# Substitutions in a nanobody against an ArsR family transcriptional regulator

Target, an ArsR family transcriptional regulator: MRDVTIKVADEKDLEFMLGLETLGIKRTVACVITFLKDQNERSSRDIEVATGLRQPEVSIAMQTLRERGWLKEYEIKSSGKGRPLKIYALRATIDEIINYCEAEKSRESARISEAIQKLKDLSSA

Starting binder, a nanobody (VHH): QVQLQESGGGLVQAGGSLRLSCAASGNISSKNVRGWYRQAPGKEREFVAAIFSSGFTYYADSVKGRFTISRDNAKNTVYLQMNSLKPEDTAVYYCASGANDYWGQGTQVTVSS

Co-folded model of the target and the binder:
């Protein structure tokens, strides 16, 4: 599936994003990880402009990263009445993210194998 | 050892201009947000301007249109061009990097009426 609304800086970034998708990461989250990789600090506006994602999509992706402990975030507050500027970066390294994905796939595979064996045992009894 | 070094402060008349510089050592990542803050006597430190590695900039309302932040990646240096200076801009100006984990020593800017 092609998503023409998501912008990617180069072919290596596209391959990286698609690789994360293959590991089971939702496309919007994979896109954000790709834009934040190498410890880049980005605003939510940076992410929206660079990726083509809308603010609600960015917000949902950030919540996913936050829940997994992969997100570093902070605010810059102006003295005016303006909204604070939120800044995001990855707390996790790419290797840590990949290792997490590998572990999740392994656990799922083991669970599936156990379920299959249990069904075989039940059907032969 | 100092990781962020400000320079370019001084005394200037209202309406004048100054250009501040903030040189960073190699330990300061070019991928971090770089920013300027200021602190007047008896007041809390306040945000002035920020520049992202993407090139995006953000300014406090009080300085928009008068101040311009820029960067020279080859020199790992960030600049603050301050135009149309007002006595209210008098403060010690600090540069910062990386979720404000790194701060310079500050440079005094004094704007006389």
């Amino acid at each position: 599936m092609r998503d023409v609304t998501i912008k990617v800086a180069d072919e290596k970034d596209l391959e990286f994003m698609l690789g994360l998708e293959t590991l089971g990461i939702k496309r919007t989250v994979a896109c954000v990880i790709t834009f934040l990789k190498d410890q880049n600090e980005r605003s939510s506006r940076d992410i929206e402009v660079a990726t083509g994602l809308r603010q609600p999509e960015v917000s949902i992706a950030m919540q996913t990263l936050r829940e997994r402990g992969w997100l570093k975030e902070y605010e810059i507050k102006s003295s005016g009445k303006g909204r604070p500027l939120k800044i995001y970066a990855l707390r996790a390294t790419i290797d840590e993210i990949i290792n997490y994905c590998e572990a999740e796939k392994s656990r799922e595979s083991a669970r599936i194998s156990e379920a299959i064996q249990k069904l075989k045992d039940l059907s032969s009894a | 050892q100092v990781q962020l070094q400000e320079s370019g402060g001084g005394l200037v008349q209202a309406g004048g201009s100054l250009r501040l510089s903030c040189a960073a050592s190699g330990n300061i990542s070019s991928k971090n947000v770089r920013g300027w803050y200021r602190q007047a006597p008896g007041k809390e430190r306040e945000f002035v301007a920020a520049i992202f590695s993407s090139g995006f900039t953000y300014y406090a309302d009080s300085v928009k249109g008068r101040f311009t932040i820029s960067r020279d990646n080859a020199k790992n240096t960030v600049y603050l061009q301050m135009n149309s200076l007002k006595p209210e801009d008098t403060a010690v100006y600090y540069c910062a990097s990386g979720a404000n984990d790194y701060w310079g020593q500050g440079t005094q800017v004094t704007v006389s009426s």

The target's site comprises the D38–S43 loop, helical D46, the strand residues K72, Y74, I76, L85 and I87, and neighboring loop residues K77–S79 and R83. Numbering is sequential along each chain and follows no antibody scheme.

Every structure and binding outcome here comes from computation, with nothing measured. Each variant is built on and compared with the template, the best design up to that point.

## 1. V33R

The binder's V33, in CDR1, rests against the target's E41 and I87 and hydrogen-bonds to E41 through its backbone. What V33R does is reduce predicted binding, and the template stays.

The variant cannot be placed reliably on the target. Arginine could in principle pair with E41, but it is probably too long for the space valine fills.

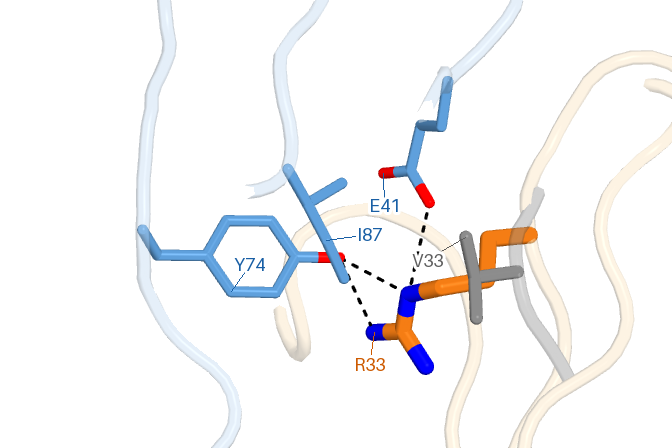
V33R beside the target's E41, Y74 and I87, with the old side chain gray, the new one orange and target residues blue. Throughout, dashed lines are the polar contacts of just the one model drawn; the description keeps to bonds found in a majority of the models.

## 2. D101W

In CDR3, the binder's D101 forms a salt bridge with the target's K72. With D101W in place, predicted binding roughly matches the template's, so aspartate stays.

Tryptophan gives up the salt bridge and lies against the target's Y74. The aromatic contact may repay the lost charge pair, or neither may contribute much.

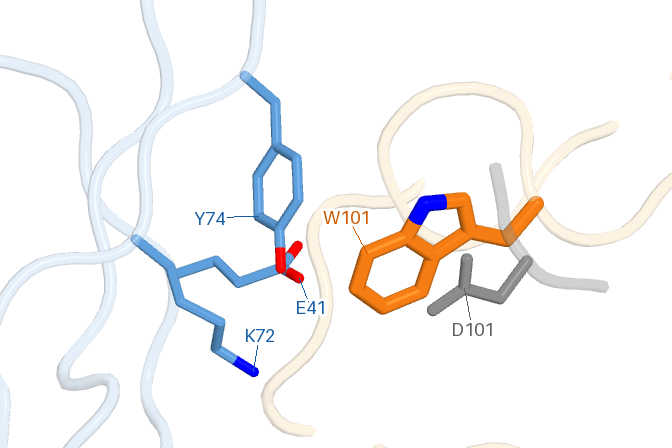
D101W with the target's E41, K72 and Y74.

## 3. F56I

The binder's F56, in CDR2, covers the target's R45, D46 and V49. Predicted affinity is compromised by F56I, which is dropped.

No dependable pose emerges. Isoleucine is still hydrophobic, so the loss may reflect shape: a branched chain cannot offer the ring's broad, flat face.

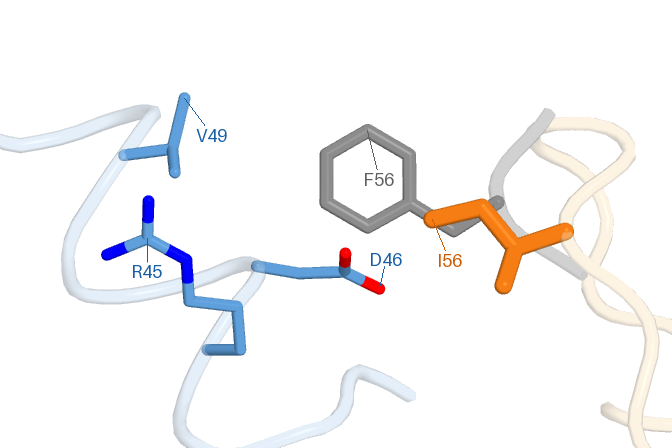
F56I with the target's R45, D46 and V49.

## 4. A99L

The binder's A99, in CDR3, touches the target's Y74. A99L makes little difference to modelled binding, and the template is unchanged.

Leucine reaches the target's E41, K72, Y74, I87 and A89. The binder's N100 gains contact and a hydrogen bond with Y74, while its framework E46 loses a hydrogen bond to the target's S79. The wider contact brings no net benefit, perhaps because the binder shifts to accommodate it.

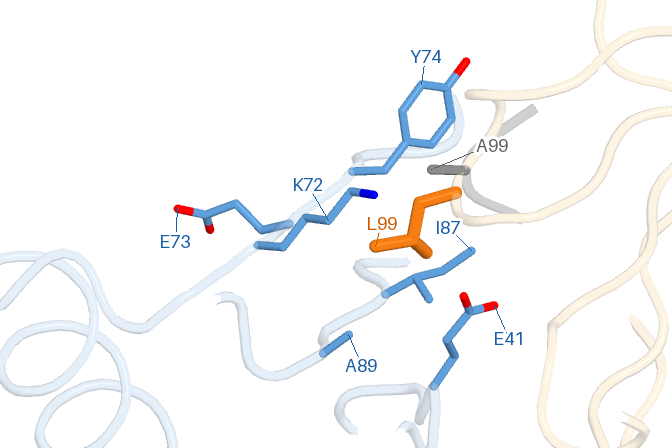
A99L with the target's E41, K72, E73, Y74, I87 and A89.

## 5. F56K

F56K replaces the binder's ring over the target's R45, D46 and V49 with a flexible, positive chain. In silico, this lowers affinity, and phenylalanine is retained.

The pose is uncertain. Lysine might pair with D46, but R45 could repel it. Like isoleucine, it also lacks the flat surface that seems useful in this template.

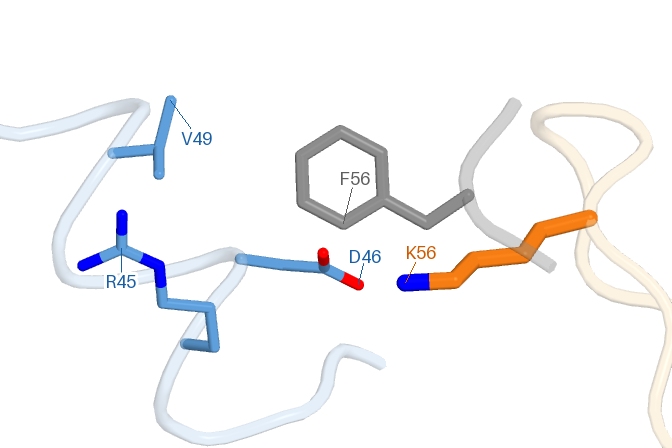
F56K with the target's R45, D46 and V49.

## 6. G98P

The binder's G98, in CDR3, only grazes the target's E41 and Y74. Where G98P is made, predicted affinity climbs, and this variant becomes the template.

Proline sits against the target's I76. Its compact ring adds nonpolar contact and restricts the backbone, which may hold CDR3 in a shape suited to the target's strands.

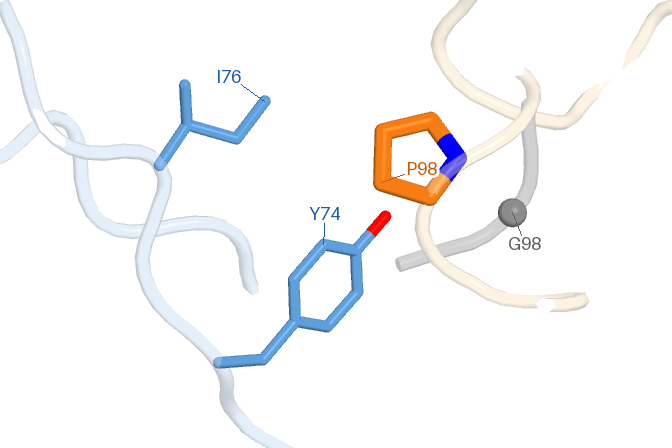
G98P with the target's Y74 and I76, the old binder laid onto the new pose.

## 7. Y58L

In the new template, the binder's CDR2 residue Y58 lies against the target's S43 and L85. Y58L sharply reduces predicted binding and is set aside.

The model finds no convincing placement. Leucine keeps nonpolar character but loses the ring and hydroxyl, so it probably cannot span the same surface. This variant does not separate those losses.

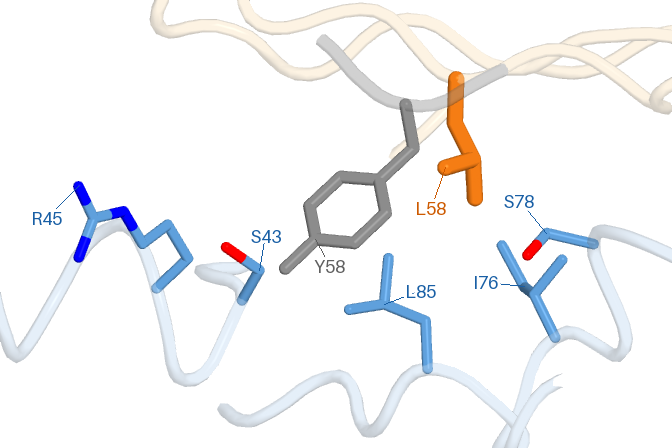
Y58L with the target's S43, R45, I76, S78 and L85.

## 8. S53H

The binder's S53, also in CDR2, hydrogen-bonds to the target's N40 and R42. With S53H, the binder is predicted to fall far short of the template, so serine stays.

The binding geometry is unresolved. Histidine can form hydrogen bonds too, but its ring is likely too bulky where a short hydroxyl fits close to the target's loop.

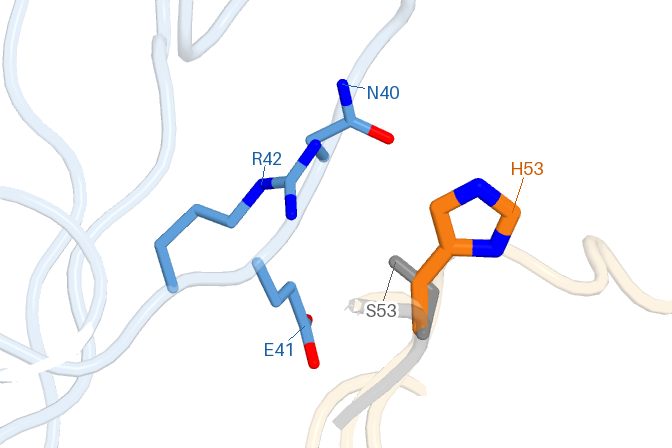
S53H with the target's N40, E41 and R42.

## 9. V33M

The binder's V33 now touches the target's I87 and retains its backbone hydrogen bond to E41. Computed affinity is weaker for V33M, which is not kept.

Again there is no trustworthy pose. Methionine is uncharged, so charge alone is unlikely to explain the losses here. It shares extra length with arginine, suggesting a preference for a compact residue.

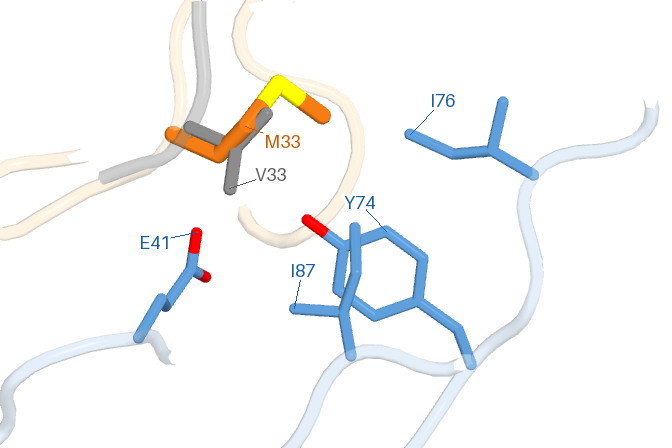
V33M with the target's E41, Y74, I76 and I87.

## 10. A99G

A99G removes the binder's methyl group that touches the target's Y74. The substitution is predicted to help binding, and it joins G98P in the template.

The backbone of G99 hydrogen-bonds to the target's K72, and the binder's P98 now meets Y74. The binder's N32 and F52 lose contact with the target's E41, as does Y58 with S43. Leucine was tolerated earlier, so simple crowding is an unlikely explanation. Glycine's flexibility may instead let the loop settle beside the new proline.

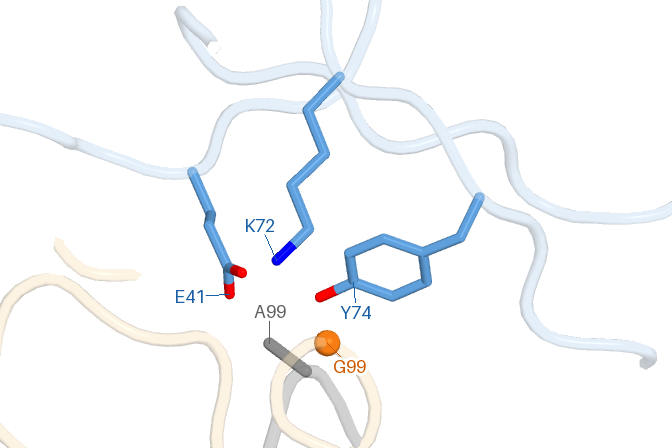
A99G with the target's E41, K72 and Y74.

## 11. P98Y

The binder's P98 rests on the target's Y74, and P98Y puts a large aromatic there. In silico, affinity falls steeply, so proline remains.

No reliable complex is obtained. Tyrosine removes the backbone restraint and demands more room, and either could disturb CDR3. The comparison with glycine also fits a preference for a compact, rigid residue.

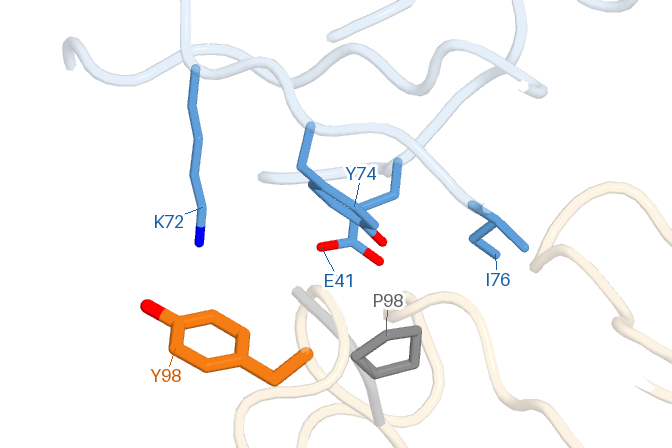
P98Y with the target's E41, K72, Y74 and I76, the variant laid onto the earlier design's pose.

## 12. G99D

The binder's G99 bonds to the target's K72 through its backbone. When G99D adds a carboxylate, predicted affinity drops sharply, and glycine is kept.

The variant has no well-defined pose. Although K72 offers an opposite charge, the target's E41 is also near. Repulsion or burial of the charge could explain why aspartate fares so much worse than the neutral residues tried here.

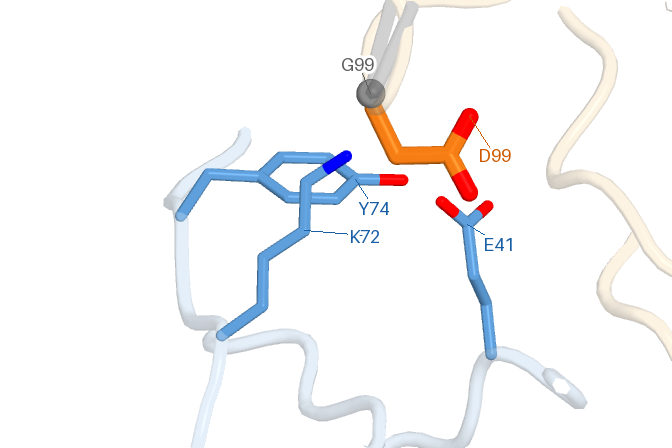
G99D with the target's E41, K72 and Y74, the variant laid onto the earlier design's pose.

## 13. F52R

The binder's F52, in CDR2, nestles among the target's R42, S43, L85 and I87. F52R greatly weakens modelled binding and is discarded.

Its placement is uncertain. Arginine would bring positive charge beside R42 and remove the ring covering L85 and I87, both plausible costs at a partly hydrophobic patch.

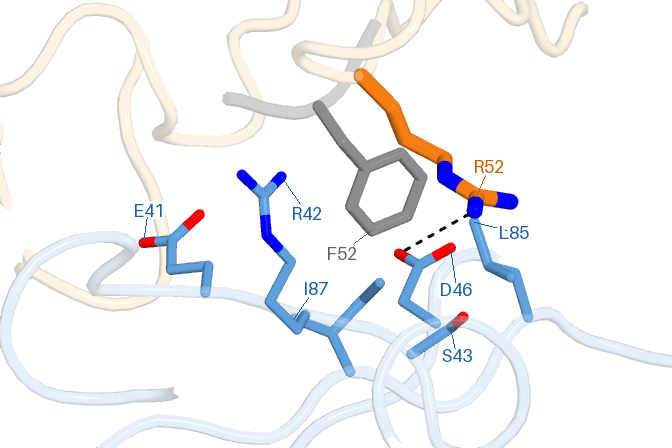
F52R with the target's E41, R42, S43, D46, L85 and I87.

## 14. V33H

In this template, the binder's V33 contacts the target's E41 and I87, with its backbone still bonded to E41. With V33H, the binder is expected to underperform the template, so valine stays.

Histidine keeps the backbone bond and the I87 contact, touches the target's Y74, and adds hydrogen bonds to E41 and Y74. The binder's N32 also engages E41, but P98 loses Y74. These mostly added contacts do not readily explain the decline. All the replacements for V33 are larger, and this one may displace CDR3.

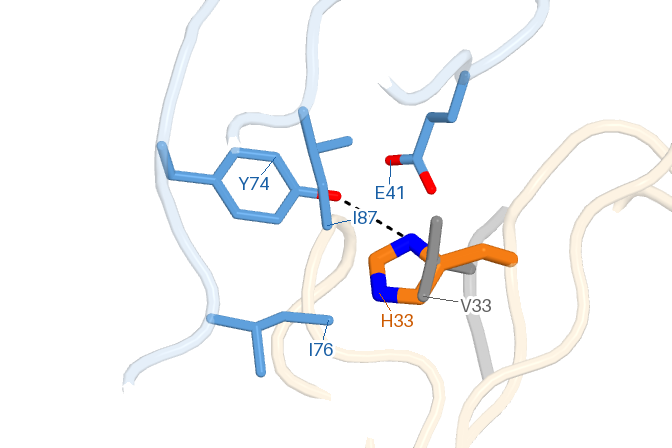
V33H with the target's E41, Y74, I76 and I87.

## 15. K31N

The binder's K31, in CDR1, touches the target's D38 and N40, hydrogen-bonds to the backbone of D38, and pairs backbone to backbone with E41. Predicted affinity is essentially unaltered by K31N, and lysine remains.

Asparagine preserves those hydrogen bonds and the N40 contact, losing only the packing against D38. The bonds to the target's backbone seem to matter more than length or positive charge.

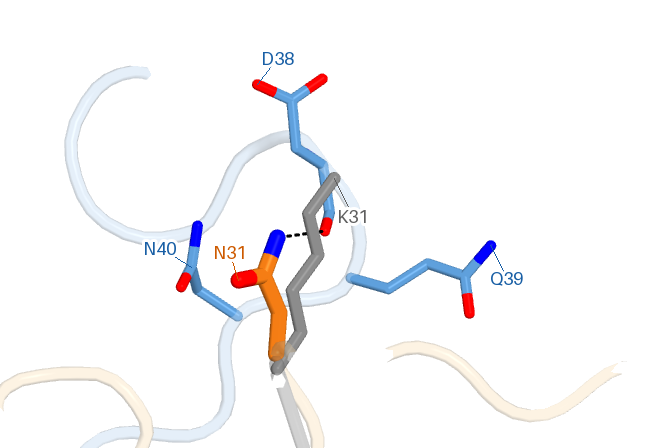
K31N with the target's D38, Q39 and N40.

## 16. N32D

The binder's N32, in CDR1, just brushes the target's E41. N32D improves predicted binding and is carried forward.

Aspartate forms a salt bridge with the target's K72 and presses against E41 despite their like charges. The binder's K31 stops packing against the target's D38, while S53 and S54 lose hydrogen bonds to the target's R42 and D46, respectively. The new salt bridge probably outweighs these costs.

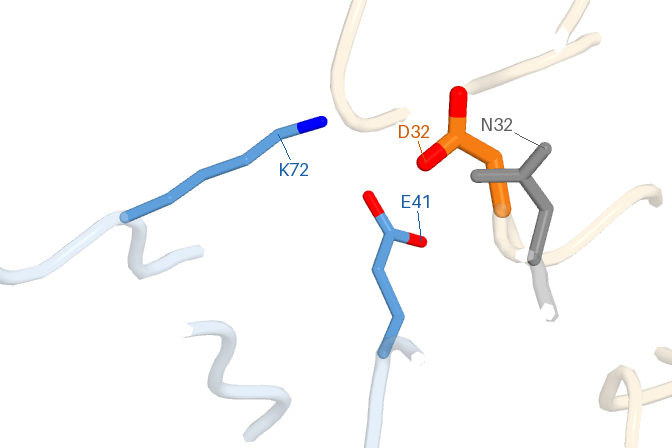
N32D with the target's E41 and K72.

## The resulting design

The best design combines N32D, G98P and A99G: QVQLQESGGGLVQAGGSLRLSCAASGNISSKDVRGWYRQAPGKEREFVAAIFSSGFTYYADSVKGRFTISRDNAKNTVYLQMNSLKPEDTAVYYCASPGNDYWGQGTQVTVSS

Its predicted binding is far better than the starting binder's, although the modelled interface is only moderately certain.

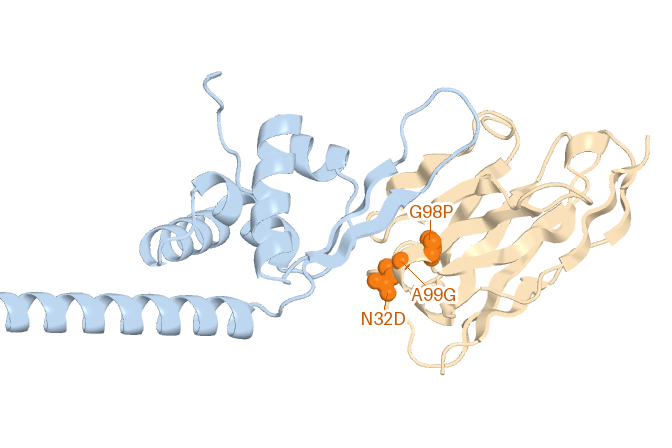
The whole final complex, with the target pale blue, the binder pale orange and the side chains that differ from the start as orange spheres.

## What the target favors

Along the target's D38–S43 loop, the predictions favor preserving the hydrogen bonds from binder positions 31 and 33, with lysine or asparagine at 31 and compact valine at 33. Small, polar S53 suits the target's N40.

Over the target's L85, I87 and I76, the models favor aromatic cover from the binder's F52 and Y58. Framework F47 also contacts I76 and S78 but is untested. Phenylalanine is preferred at binder position 56 in the starting design, though it is absent from the final contacts.

Near the target's Y74, the favored CDR3 has rigid P98 followed by flexible G99. The target's K72 pairs with the binder's D32 and hydrogen-bonds to N100, while position 101 tolerates tryptophan in the starting design.

The predictions disfavor larger residues at binder positions 33 and 53, tyrosine at 98, aspartate at 99, and loss of the rings at 52, 56 or 58. A nearby opposite charge or a longer set of contacts is not enough by itself to raise predicted affinity.